Q: The target is the R&R chitin-binding domain of cuticle protein CP14.6 from Manduca sexta: PQHYSYSVETSNGIAFSEEGALKNVGSENEANSVRGSYAYVGPDGVTYSVVYIADENGFQPQGAHLPVAA

The starting design is an 82-residue minibinder: GPVRMTKAQFYAFMETFFGELPEEQFIDAIKVILAFMKVHGFSLSDAEEFFNDMIEKYKDTDPERAEAYREALEELKRLAAQ

The two are predicted to dock like this:
């Protein structure tokens, strides 16, 4: 399929969603593009979130609490 | 072909995802991993590779974390058998 979307919520507060699509459809540069996000409750009771892309450049997560690449 | 992550991207996702979770949430998180594997067509052995690597990585330096990964793998196997 050229598009999909799904989500999962767990009983301990993990929330996850993801969407996938082809980009540059019909061209020489046609490629997968997967995007998603998730959230969880940290040991401090605070909710942290991450967004990510997975494409030809690999898995690329981002979140305010994550280490920034040096 | 269908839109899917590569095995390398799946491994990296799991490193990020479990690397941030409190260990007590690992069992609950397996529901996400099972759905993820179904959507992307990954086998149990693809996931086992990651969990075994993490168990080995921590067994001598952080045995509680290694045990948490071991228990998570067992839960994944249990749910996959249903």
């Amino acid at each position: 399929p050229q598009h999909y979307s799904y989500s999962v919520e767990t009983s301990n507060g993990i929330a996850f969603s993801e969407e996938g699509a082809l980009k540059n459809v019909g061209s020489e540069n046609e490629a997968n593009s997967v995007r998603g996000s998730y959230a969880y409750v940290g040991p401090d009771g605070v909710t942290y979130s991450v967004v990510y892309i997975a494409d030809e450049n690999g898995f690329q997560p981002q979140g305010a609490h994550l280490p920034v690449a040096a | 072909g269908p839109v899917r992550m590569t095995k390398a991207q799946f491994y990296a996702f799991m490193e990020t995802f479990f690397g941030e979770l409190p260990e007590e949430q690992f069992i609950d998180a397996i529901k996400v991993i099972l759905a993820f594997m179904k959507v992307h067509g990954f086998s149990l052995s693809d996931a086992e590779e990651f969990f075994n690597d993490m168990i080995e990585k921590y067994k001598d330096t952080d045995p509680e974390r290694a045990e948490a990964y071991r228990e998570a793998l067992e839960e994944l196997k249990r749910l996959a058998a249903q």

How does it sit on the target?

A: Every structure and binding outcome here comes from computation, not experiment. The binder lays its first two helices across the target's strands, with its Phe13 among the target's Phe16, Tyr38, Tyr52 and Phe59. In the binder's loops, Val3 nestles near the target's Tyr4 and Leu22, and Pro22 rests on the target's Tyr40. Binder Gln9, Gln25, Asp28 and His40 supply hydrogen bonds. This design is the current lead.

Q: Say whether V3Q, T16D and V39L together raise predicted binding.

A: They don't; they lower it sharply. Binder Val3 fits against the target's Gln2, Tyr4, Gly20, Ala21, Leu22 and Asn32, whereas glutamine only grazes Asn32, and nearby binder Met5 loses its packing too. Binder Asp16 gains hydrogen bonds to the target's Tyr38 and His65, and binder Leu39 reaches the target's Phe16. The lost packing may outweigh those gains, but no single swap can be blamed.

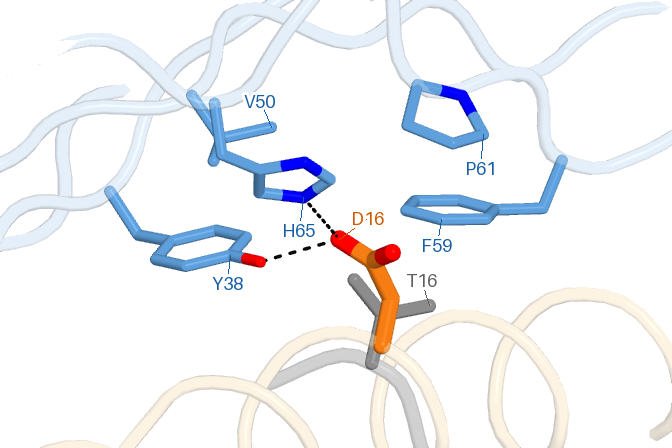
T16D beside target Tyr38, Phe59, Pro61 and His65, with the old side chain gray, the new one orange and target residues blue. Dashes in these pictures mark polar contacts in a single prediction; only those that persist from model to model count as bonds in the text.

Q: Do Q25V and D28Y push modelled affinity up or down?

A: Down. Binder Gln25 hydrogen-bonds to the backbone of the target's Val41, which valine's side chain cannot do. Binder Asp28 bonds to the target's Thr10, Ser11 and Asn12 backbone, while tyrosine merely leans on Asn12. That polar turn probably suits a compact hydrogen-bond acceptor, though either swap could be responsible.

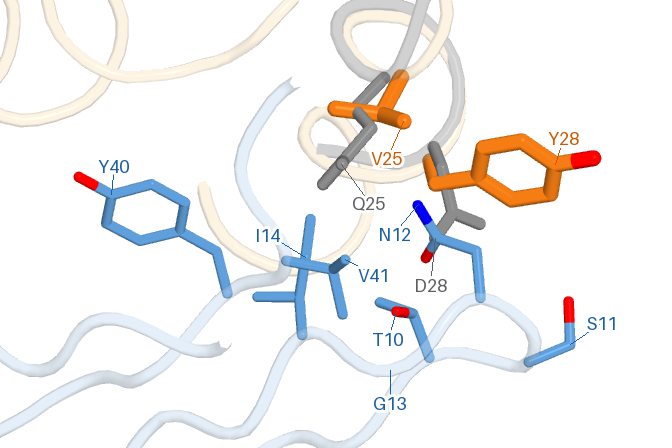
D28Y and Q25V with target Thr10, Ser11, Asn12, Ile14 and Val41.

Q: Does the mutant with V3T, M5Y and E20I favor predicted binding or disfavor it?

A: Neither, it seems. Threonine gives up nearly all of binder Val3's contacts. Binder Tyr5 trades methionine's contact with the target's Tyr52 for a hydrogen bond to its Glu18. Binder Ile20 stays on the target's Tyr40 and exchanges Leu66 for Tyr38 and Val50. Gains and losses may cancel.

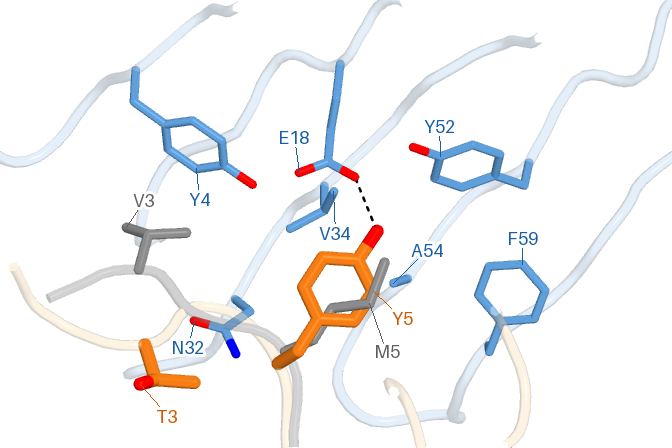
M5Y and V3T with target Tyr4, Glu18, Asn32, Val34 and Ala54.

Q: True or false: relative to the current lead, V3L with A29M is expected to favor binding.

A: False; the pair is expected to disfavor it strongly. Binder Leu3 keeps valine's partners except the target's Gln2, and binder Met29 settles on the target's Ile14, which alanine only brushes. Elsewhere, binder Gln9 and Phe13 lose some packing while Phe17 gains some. Extra bulk may shift the first helix, but the contacts don't readily explain so large a drop.

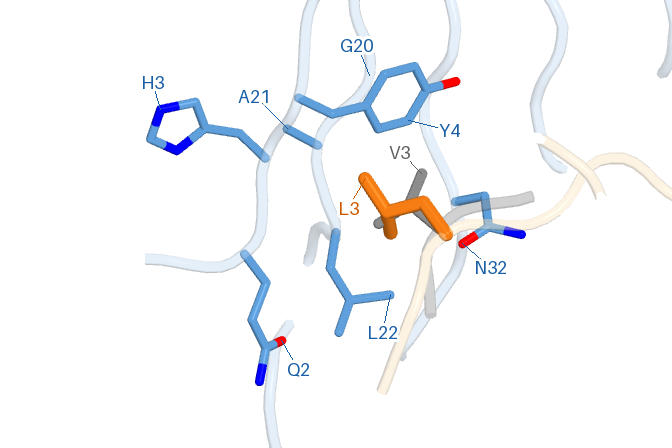
V3L among target Gln2, Tyr4, Gly20, Ala21, Leu22 and Asn32.

Q: Does V39N raise computed binding?

A: It doesn't; computed binding is about flat. Binder Val39 touches the target's Tyr4 and Tyr6, and asparagine keeps only Tyr6. Binder His40 also loses its hydrogen bond to that same Tyr4. New contacts, such as binder Phe36 against the target's Glu18, may compensate.

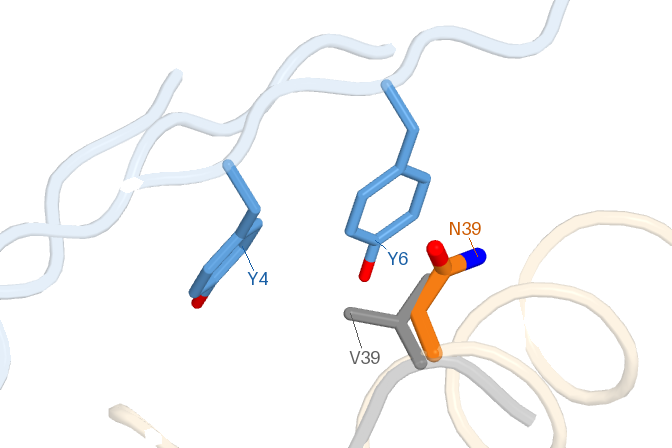
V39N beside target Tyr4 and Tyr6.

Q: Which way does P22S push predicted affinity?

A: Down. The ring of binder Pro22 lies against the target's Tyr40 and Gly42; serine leaves both and just skims the target's Pro43. Proline offers a nonpolar surface and stiffens the loop between the helices, and either property could matter.

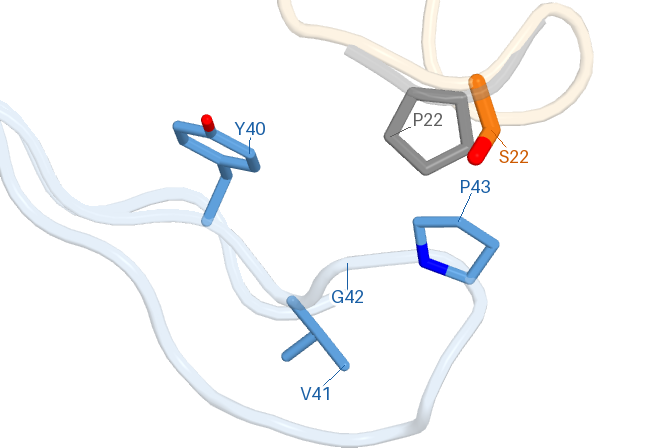
P22S with target Tyr40, Val41, Gly42 and Pro43.

Q: Is T16M predicted to favor binding or disfavor it?

A: To disfavor it. Binder Thr16 sits on the target's Phe59 and Pro61. Methionine leaves Pro61 and extends to the target's Tyr38, Val50 and Tyr52, while binder Phe13 loses its contact with Tyr38. The longer chain may compete with a neighbor for the same surface.

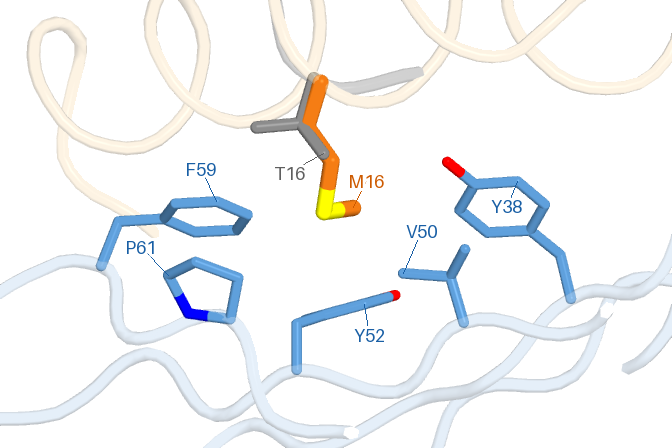
T16M among target Tyr38, Val50, Tyr52, Phe59 and Pro61.

Q: True or false: V39Q improves modelled binding over the current lead.

A: True, and this mutant becomes the current lead. Binder Gln39 touches the target's Tyr4 and Tyr6, as valine does. Its length may let it span both rings where asparagine reaches only Tyr6, with an amide that suits a partly exposed spot. Still, the unchanged partners don't explain the gain over valine.

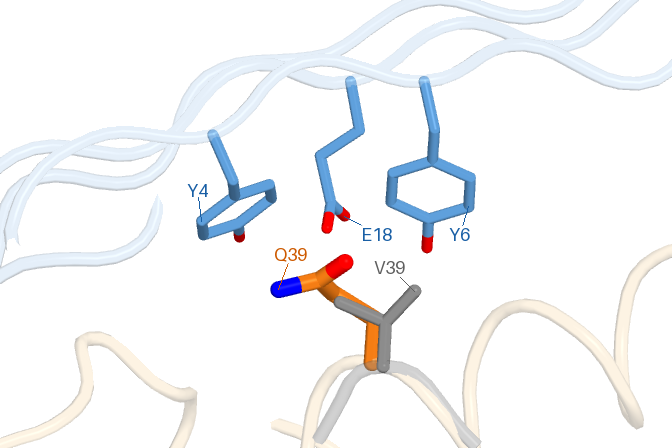
V39Q with target Tyr4, Tyr6 and Glu18.

Q: With V39Q carried forward, say whether Q9Y raises predicted binding.

A: It doesn't; it lowers it greatly. Like glutamine, binder Tyr9 contacts the target's Ala54, Gly58 and Phe59, but it lacks the hydrogen bond to the target's Asp55 backbone. Binder Val3 also leaves the target's Tyr4, Gly20 and Ala21, suggesting that the swap disturbs the binder's N-terminal loop.

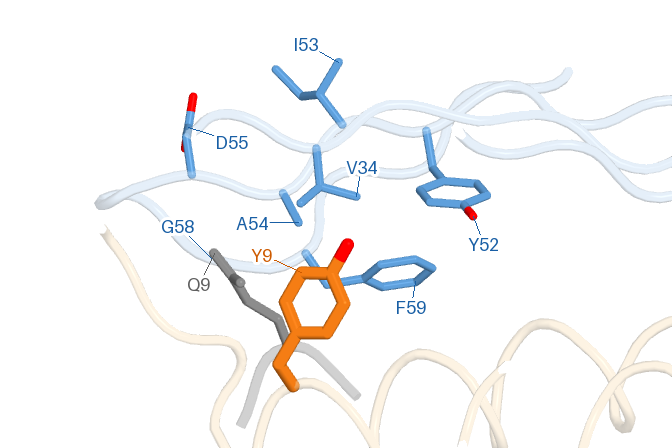
Q9Y near target Ala54, Asp55, Gly58 and Phe59.

Q: Do Q9L and H40Y move expected affinity up or down?

A: Far down. Binder Leu9 likewise keeps glutamine's packing without the bond to the target's Asp55, and binder Val3 again slips. Binder Tyr40 preserves histidine's hydrogen bonds to the target's Tyr4 and Glu18 but leaves its Val34. The resemblance to Q9Y points to position 9, although H40Y may contribute.

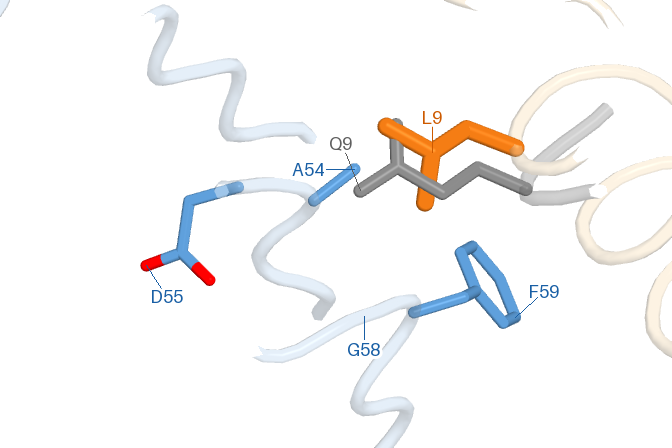
Q9L beside target Ala54, Asp55, Gly58 and Phe59.

Q: Does P22T favor or disfavor computed binding?

A: It disfavors it. In the current lead, binder Pro22 meets the target's Tyr40, Gly42 and Pro43, and threonine retains only Pro43. As with serine, a small hydroxyl-bearing side chain seems a poor substitute for the ring.

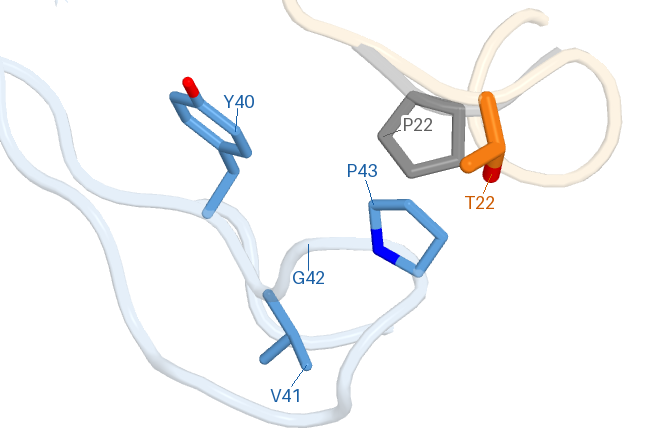
P22T with target Tyr40, Val41, Gly42 and Pro43.

Q: True or false: V3Y with F13R is predicted to bind better than the current lead.

A: False; it is predicted to bind far worse. The mutant can't be placed reliably on the target, so its contacts are unknown. Plausibly, tyrosine is too large for binder Val3's niche, and arginine brings a charge into the aromatic patch around binder Phe13.

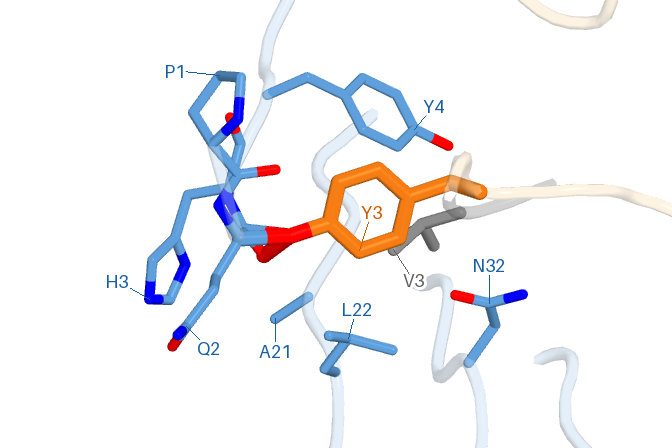
V3Y with target Gln2, Tyr4, Ala21, Leu22 and Asn32.

Q: Say whether P2S, E20Q and F36M raise modelled binding.

A: They do, slightly, and all three join the current lead. Binder Ser2, like proline, hardly meets the target. Binder Gln20 keeps glutamate's contact with the target's Leu66 but not His65, and binder Met36 keeps phenylalanine's contact with the target's Phe16 but not Glu18. These contacts don't account for the small gain or single out a swap.

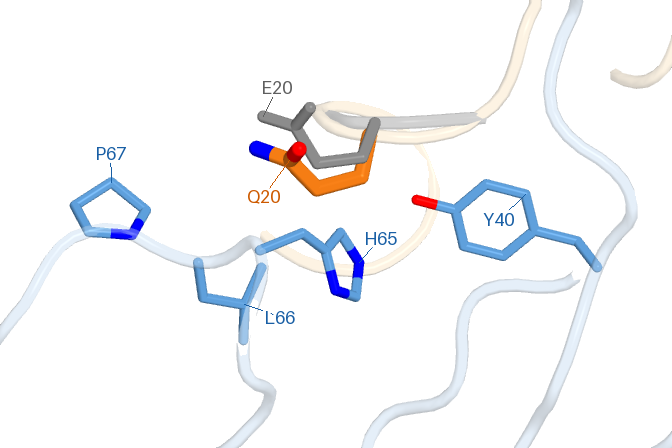
E20Q near target Tyr40, His65, Leu66 and Pro67.

Q: Do Q25L and E49K push predicted affinity up or down?

A: Up, and both are kept. Binder Leu25 trades glutamine's hydrogen bond to the target's Val41 backbone for packing against its Ile14 and Tyr40, a nonpolar surface suited to leucine. Binder position 49, in the third helix, makes no lasting target contact as glutamate or lysine. Leucine is thus the likelier cause, though the swaps aren't separated.

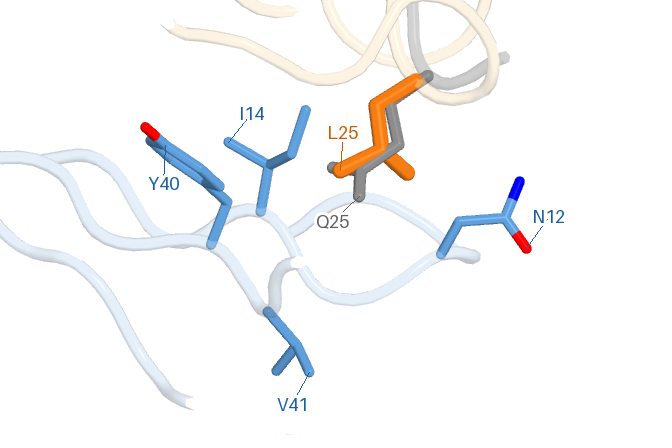
Q25L with target Asn12, Ile14, Tyr40 and Val41.

Q: Which design ranks best overall?

A: The one carrying P2S, E20Q, Q25L, F36M, V39Q and E49K. It has a confidently modelled interface and is predicted to bind far better than the start: GSVRMTKAQFYAFMETFFGQLPEELFIDAIKVILAMMKQHGFSLSDAEKFFNDMIEKYKDTDPERAEAYREALEELKRLAAQ

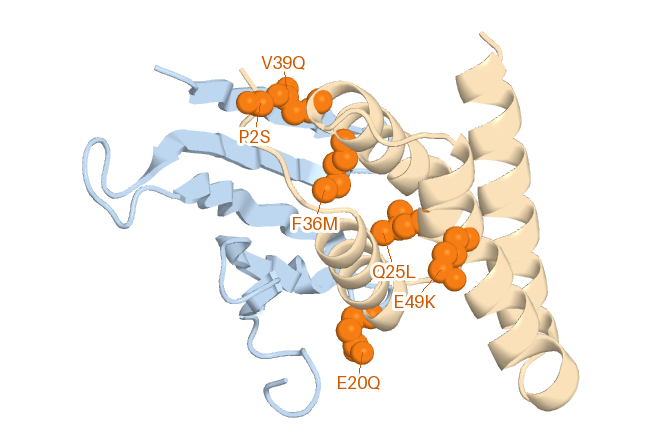
The final complex, with the target pale blue, the binder pale orange and side chains that differ from the start as orange spheres.

Q: What does this target want from a binder?

A: The predictions favor nonpolar cover for its strands: binder Phe13 and Phe17 around the target's Tyr38, binder Val32 and Met36 on the target's Phe16, and binder Pro22 and probably Leu25 against the target's Tyr40. Valine appears to suit binder position 3, though it is only replaced alongside other swaps.

Among the binder's polar residues, they favor Gln9 bonding to the target's backbone and Gln39 beside its tyrosines, with Asp28 and His40 keeping their hydrogen bonds. They argue against serine or threonine at binder position 22, methionine at 16, tyrosine at 9 and, less certainly, leucine at 9, extra bulk at 3 or 28, and a charge at 13.